Substitutions in a nanobody designed against a Sulfuricurvum response regulator

The target was a response regulator from Sulfuricurvum sp., possibly a single domain of that protein.

Target sequence: MTKLILIVDDEQINREMIGSVLENAGYNVFKTGDARTAISTAMVYKEKICVILMDLVMPDNDGFLAITTIKSHRLTKLIPIMALTGSNDKKSVIKAMNAGADDYLTKPFDPDELISRVHVLCKISDFVKRWDVIAK

Starting nanobody (VHH) sequence: QVQLQESGGGLVQAGGSLRLSCVASGRISSDDAMVWFRQAPGKERKFVAAIKGGELKYAESVKGRFTISRDNAKNTVHLQMNSLKPEDTAVYYCHSILDETLKEYWGKGTQVTVSS

The two are predicted to dock like this:
Amino acid sequence: MTKLILIVDDEQINREMIGSVLENAGYNVFKTGDARTAISTAMVYKEKICVILMDLVMPDNDGFLAITTIKSHRLTKLIPIMALTGSNDKKSVIKAMNAGADDYLTKPFDPDELISRVHVLCKISDFVKRWDVIAK
Amino acid sequence: QVQLQESGGGLVQAGGSLRLSCVASGRISSDDAMVWFRQAPGKERKFVAAIKGGELKYAESVKGRFTISRDNAKNTVHLQMNSLKPEDTAVYYCHSILDETLKEYWGKGTQVTVSS
């Protein structure tokens, strides 16, 4: 079964590059450059999205706000979020994890590492969704 | 294969109204989300409104002015746009992601121009 990844990055070149890596690995992607659109997309497509990739190098702390918003809502809080951070930005990593990010990856990243981490988070996403149905 | 086709765009004065339609061909369930996005020149595509089953969602900038609705018999989604502002000028796109394929589908877009 194919999986859908939401990519959030305000730089078109970056989100196209990340999108191509994931598509070549067999994922479907939805790409957006806007944190508010990302929140709305996550709400609309919550049952379909396996993992969200959230770039933190967006203006006005929009990435952190988006993580907090998605993780605070009962319908979307189970979607794993991997934060994409710049190198030497330990404060952003801590802030993202405190906002509810489930993993992080430092730019520049190895494409194989990106794929491996997305794969792990997708397995967690599938497990959590199955457990939530069963545990009711 | 699903195809989405928008209609209803045009030129209107500020304060006026337009009604957009998006007709879906192929298999689309009433439970599949249908989404309107818009794109002003040189800007990113932005979320406008969505309908999924009976649930509605609006961008804050259009809340109270736009109404999304769905005619399941005609496989059509409408966007009623009232109290239009020049800032609403954009190409409006209809969008969906289907459960079965997880591929996104976009219409070709319809131009809305709001003059002052």
């Amino acid at each position: 079964m194919t999986k859908l990844i939401l990519i959030v990055d305000d730089e078109q070149i970056n989100r196209e590059m990340i999108g191509s890596v994931l598509e070549n690995a067999g994922y479907n992607v939805f790409k957006t450059g806007d944190a508010r659109t990302a929140i709305s997309t996550a709400m609309v497509y919550k049952e379909k999205i396996c993992v969200i990739l959230m770039d933190l190098v967006m203006p006005d702390n929009d990435g952190f706000l988006a993580i907090t918003t998605i993780k605070s809502h009962r319908l979307t809080k189970l979607i794993p979020i991997m934060a994409l951070t710049g190198s030497n930005d330990k404060k952003s990593v801590i802030k993202a994890m405190n906002a509810g990010a489930d993993d992080y990856l430092t730019k520049p990243f190895d494409p194989d590492e990106l794929i491996s981490r997305v794969h792990v988070l997708c397995k967690i996403s599938d497990f959590v969704k199955r457990w939530d149905v069963i545990a009711k | 294969q699903v195809q989405l086709q928008e209609s209803g765009g045009g030129l209107v004065q500020a304060g006026g109204s337009l009604r957009l339609s998006c007709v879906a061909s192929g298999r689309i369930s009433s439970d599949d989300a249908m989404v309107w996005f818009r794109q002003a020149p040189g800007k990113e595509r932005k979320f406008v409104a969505a309908i999924k089953g009976g649930e509605l969602k609006y961008a804050e900038s259009v809340k109270g002015r736009f109404t999304i609705s769905r005619d399941n018999a005609k496989n059509t989604v409408h966007l009623q746009m009232n109290s239009l502002k020049p800032e609403d000028t954009a190409v409006y796109y209809c969008h969906s992601i289907l459960d079965e394929t997880l591929k996104e589908y976009w219409g070709k877009g319809t131009q809305v121009t709001v003059s002052s």

All structures and binding effects described here were predicted by computation, and none was measured experimentally.

Round 1. A33I, in the binder's CDR1, gave a far poorer predicted binder than the starting design. A33 had rested against Y45, on a helix of the target, whereas the variant could not be placed on the target with confidence. The branched isoleucine probably needed more room than the tyrosine ring left it. Alanine was retained.

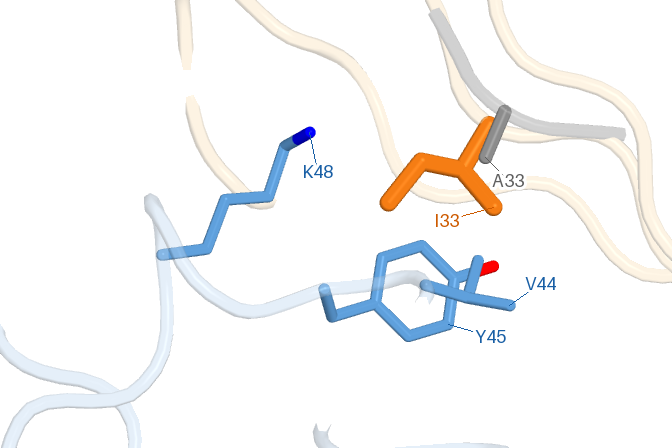
A33I overlaid on the earlier pose near target V44, Y45 and K48, with the old side chain in gray, the new one in orange and target residues in blue. In every panel, a dashed line is a polar contact in that particular model; the text goes by what most predictions agree on, which may be fewer bonds.

Round 2. With S96E in CDR3, the modelled interface deteriorated sharply. S96 had only grazed target Y45, yet no reliable binding pose was found for the variant. There were thus no new contacts to examine, but a longer, charged side chain may have been hard to accommodate beside the aromatic ring. The starting design remained the running best.

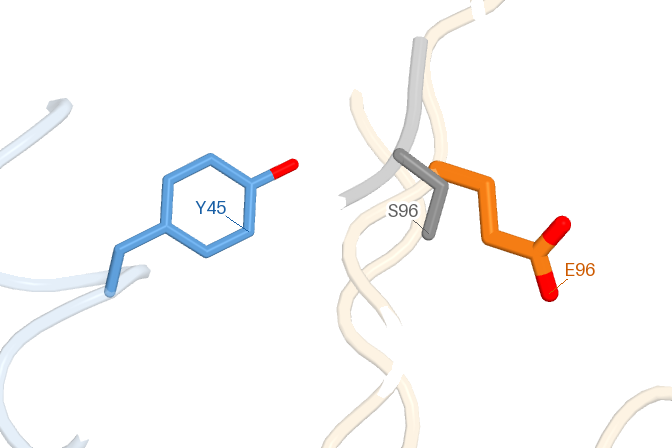
S96E overlaid on the earlier pose, with target Y45.

Round 3. The CDR3 substitution H95F was expected to make a much weaker binder. H95 had packed against target F30 and Y45 and formed a hydrogen bond to Y45, while the variant had no dependable pose. Phenylalanine keeps an aromatic ring but is larger and lacks the ring nitrogens, so the missing hydrogen bond, the added bulk or both may have been responsible. Histidine was kept.

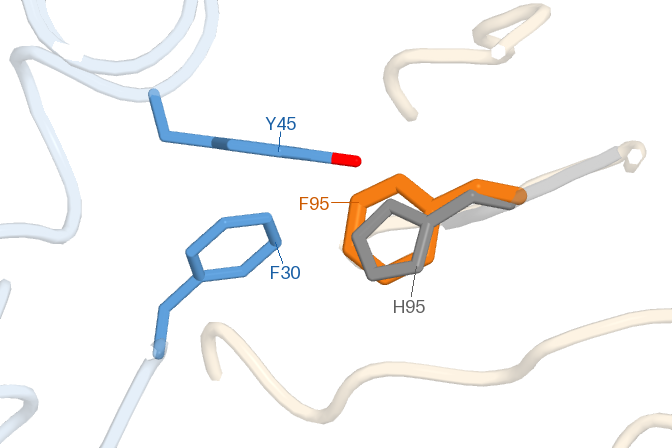
H95F overlaid on the earlier pose, with target F30 and Y45.

Round 4. With E104Q in CDR3, the modelled interface improved. E104 had made only marginal contact with V29 and F30 on a target strand, whereas Q104 formed a hydrogen bond to the V29 backbone. An amide can donate a hydrogen bond where a charged carboxylate cannot, which plausibly explained the gain. Elsewhere, the salt bridge between binder K46 and target D34 was lost. The E104Q design became the running best.

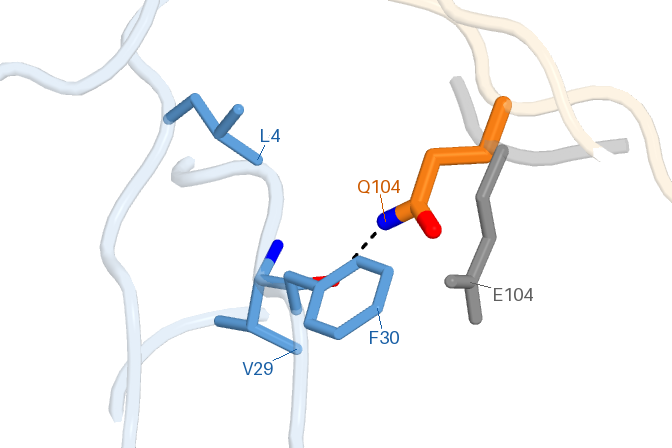
E104Q with target L4, V29 and F30.

Round 5. V35L, in CDR1, produced a far poorer predicted binder than the running best and was discarded. V35 had sat against target Y45, and with leucine the complex could no longer be modelled confidently. As at binder position 33, the result suggested a close fit around Y45, here with too little room for even one more carbon.

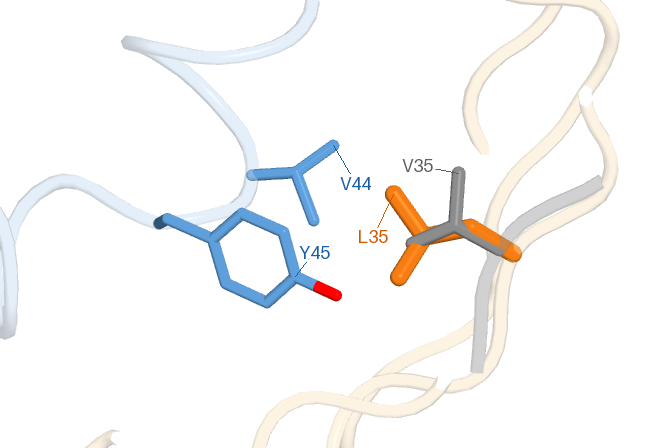
V35L overlaid on the earlier pose, with target V44 and Y45.

Round 6. The variant carrying L98D in CDR3 was expected to be a stronger binder. L98 had made no consistent contact with the target, and D98 only brushed target K48, so direct contacts explained little of the gain. Aspartate may have offered a favorable charge near that lysine, or suited an exposed loop position better than leucine. The running best now carried E104Q/L98D.

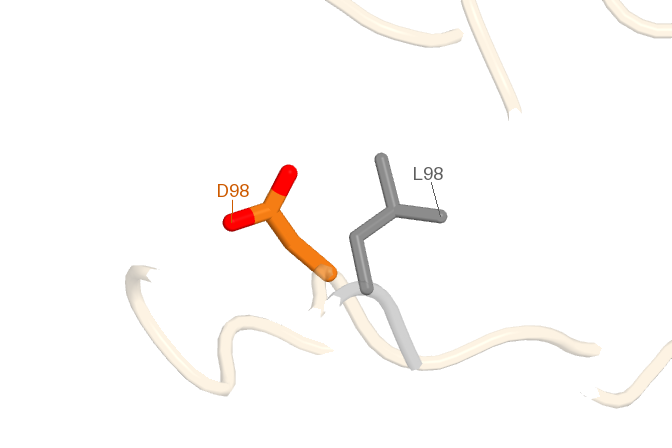
L98D, with no target residue near enough to be drawn.

Round 7. K57L, in CDR2, left the modelled interface about as good as before. K57 had lain against target M43, and L57 lay against S40 on the same helix instead. One nonpolar contact appeared to have been exchanged for another of similar value, and the substitution was not carried forward.

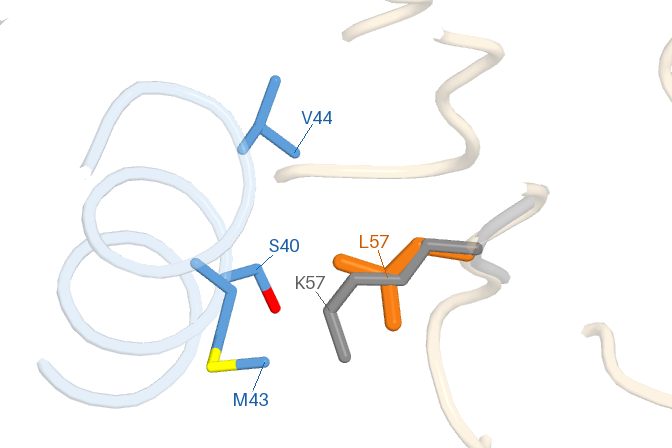
K57L with target S40, M43 and V44.

Round 8. D32I, in CDR1, made no appreciable difference to predicted binding. D32 had been at the edge of contact with target K48, and I32 had no persistent partner. The aspartate probably contributed little, since both its charge and its shape could be changed without evident cost. The running best was unchanged.

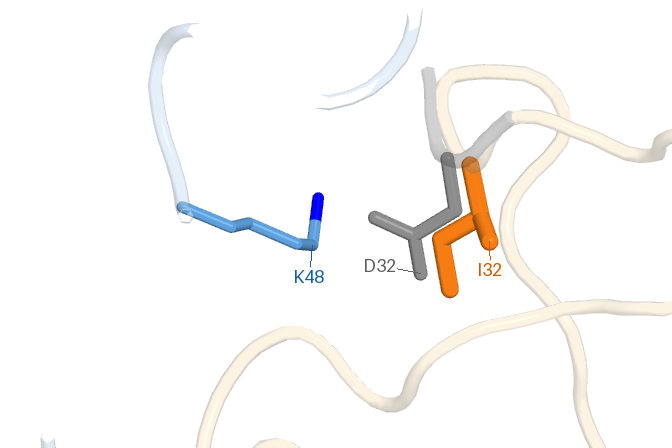
D32I with target K48.

Round 9. The CDR3 substitution T101K gave a comparable predicted binder and was not adopted. T101 had lightly touched target T2 and N28, while K101 formed a backbone hydrogen bond to N28. The salt bridge from binder K46 to target D34 returned, but binder F37 lost its packing against target T37. These changes may have offset one another.

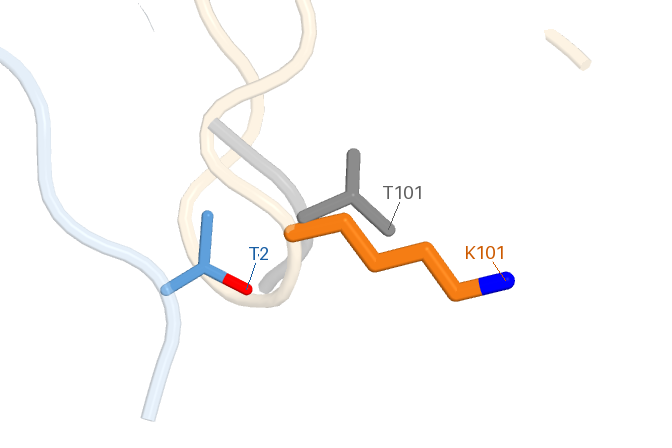
T101K with target T2.

Round 10. With L102G in CDR3, the modelled interface deteriorated. L102 had packed against target K3, L4 and K48, bridging the first strand and the helical region beside it. G102 made a backbone hydrogen bond to target N28 but had no side chain to fill that space. The bond apparently did not repay the lost nonpolar contact, and leucine was retained.

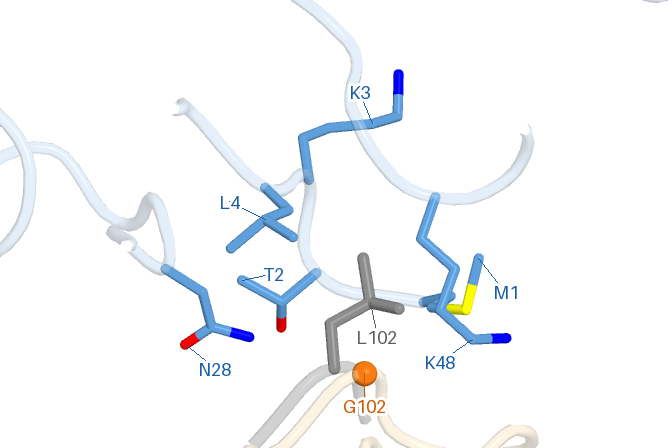
L102G with target residues including K3, L4, N28 and K48.

Round 11. L102S, at the same binder position, was expected to give a weaker binder than the running best. Like glycine, serine gained the backbone hydrogen bond to target N28 and gave up the contacts with K3, L4 and K48. Its small polar side chain was probably a poor match for a surface formed by a leucine and the carbon chains of two lysines. It was not kept.

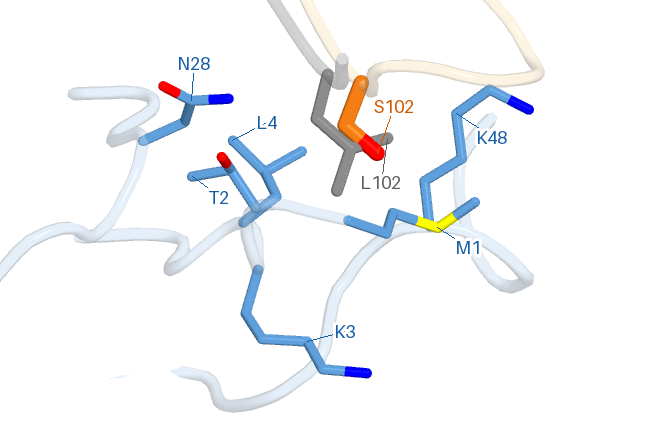
L102S with target residues including K3, L4, N28 and K48.

Round 12. L102Q yielded a far poorer predicted binder and was set aside. Q102 lay against target M1 and made the backbone hydrogen bond to N28, and binder K46 again paired with target D34, but the leucine's packing on K3, L4 and K48 was gone. Restoring side-chain length without hydrophobic character therefore seemed insufficient. The contacts did not show why glutamine fared worse than glycine or serine.

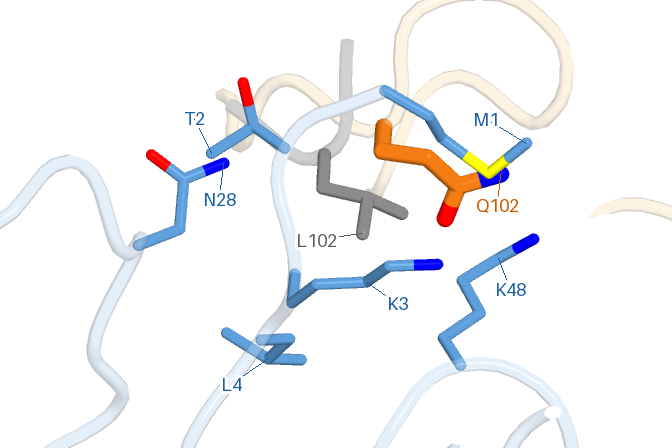
L102Q with target residues including M1, K3, L4, N28 and K48.

Round 13. With S96N in CDR3, predicted binding stayed about the same. Like serine, N96 only skimmed target Y45. Elsewhere, binder D32 gained a salt bridge to target K48, binder K52 a hydrogen bond to the target V44 backbone, and binder I97 a backbone hydrogen bond to target K48, all without net benefit. Tolerance of asparagine suggested that glutamate had failed through its charge or greater length, since some growth beyond serine was allowed. The running best kept S96.

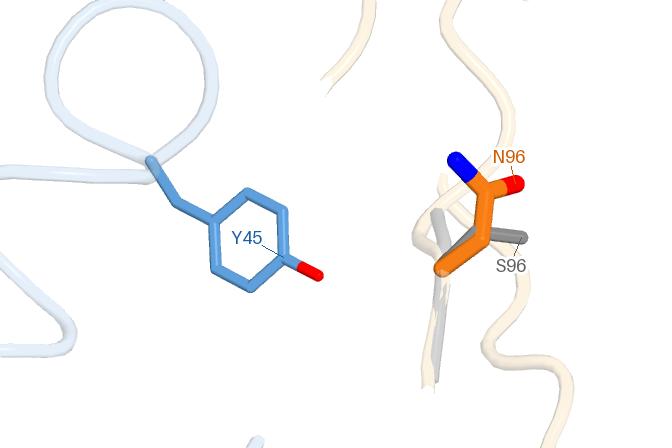
S96N with target Y45.

Round 14. Q104F, in CDR3, caused the modelled interface to deteriorate severely. F104 packed against target L4, N28, V29 and F30, but the glutamine's hydrogen bond to the V29 backbone was lost, as was the contact of binder F37 with target T37. Binder K46 regained its salt bridge to target D34, and binder L102 gained a backbone hydrogen bond to target N28. Together with the glutamate result, this implied that the target backbone here needed a hydrogen-bond donor more than extra nonpolar cover. Q104 was retained.

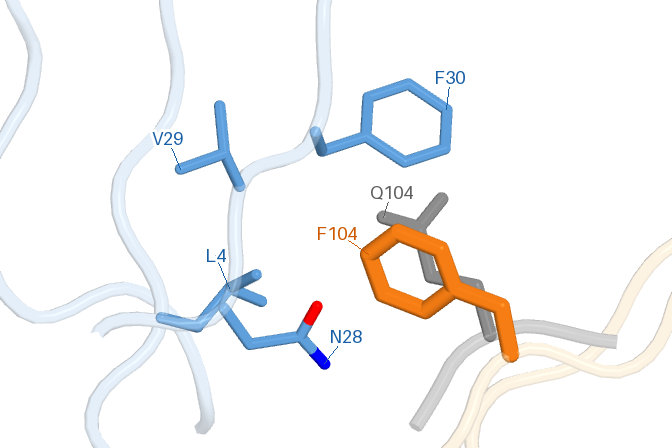
Q104F with target L4, N28, V29 and F30.

Round 15. The T101S variant, altered in CDR3, was expected to bind about as well as the running best. Serine made the same glancing contacts with target T2 and N28 as threonine had. Since lysine had also been neutral, this side chain appeared to matter little, and T101 stayed.

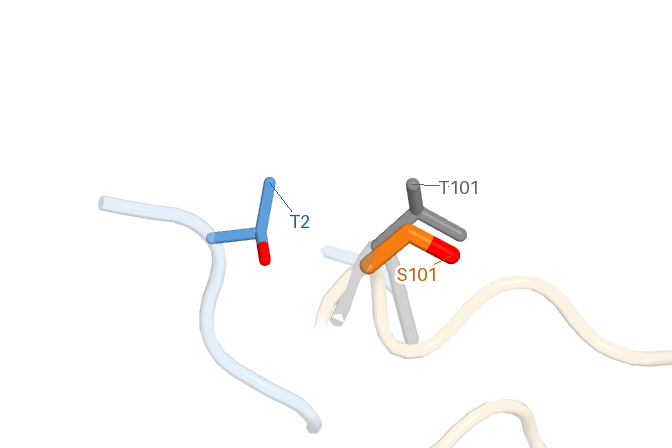
T101S with target T2.

Round 16. K52T, in CDR2, gave an essentially equivalent predicted binder and was not carried forward. K52 had formed a salt bridge with target E47 while lying close to the like charge of target K46. T52 had neither interaction and only just reached target V44. Removing an attraction and a repulsion together may have left the balance unchanged.

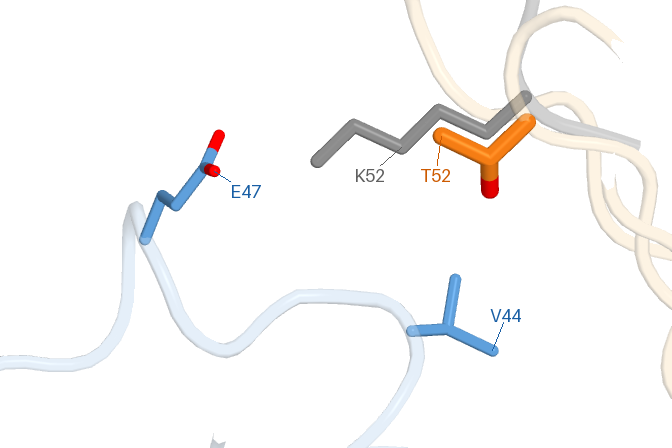
K52T with target V44 and E47.

The best design overall carried L98D/E104Q. It was a far better predicted binder than the starting nanobody, and its interface was modelled with confidence.

Final sequence: QVQLQESGGGLVQAGGSLRLSCVASGRISSDDAMVWFRQAPGKERKFVAAIKGGELKYAESVKGRFTISRDNAKNTVHLQMNSLKPEDTAVYYCHSIDDETLKQYWGKGTQVTVSS

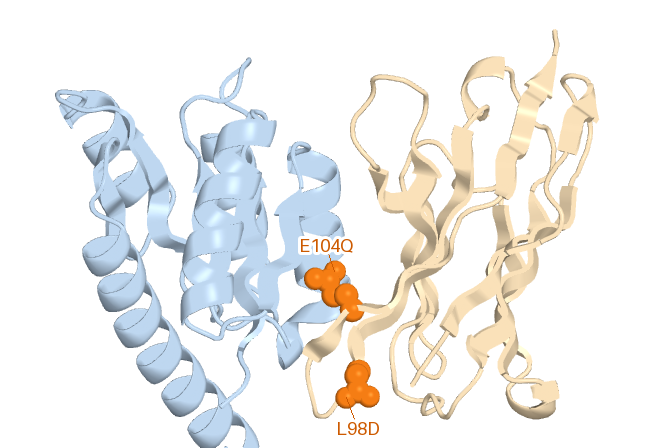
The whole final complex, with the target in pale blue, the binder in pale orange and the L98D/E104Q side chains as orange spheres.

Overall, the predictions favored a close fit around target Y45 and F30. Binder A33, V35, H95 and I97 surrounded Y45, while F37, H95 and W106 covered F30. Small nonpolar side chains were preferred at binder positions 33 and 35, and histidine, able both to pack and to hydrogen-bond, at 95. Binder F47 and A50 lay along the target helix spanning T37 to V44, and binder E44 and D99 formed salt bridges with target R15 and K48, respectively. These four, like F37, I97 and W106, were never varied, so their importance was inferred from contacts alone.

Elsewhere in CDR3, the predictions favored aspartate over leucine at 98, a hydrophobic leucine at 102 against target K3, L4 and K48, and a neutral amide at 104 to bond with the target V29 backbone. Binder positions 32, 52, 57 and 101 tolerated the substitutions tried but gained nothing from them. The changes to avoid, by these predictions, were added bulk at 33 or 35, glutamate at 96, phenylalanine in place of the hydrogen-bonding side chains at 95 or 104, and glycine or a polar residue at 102.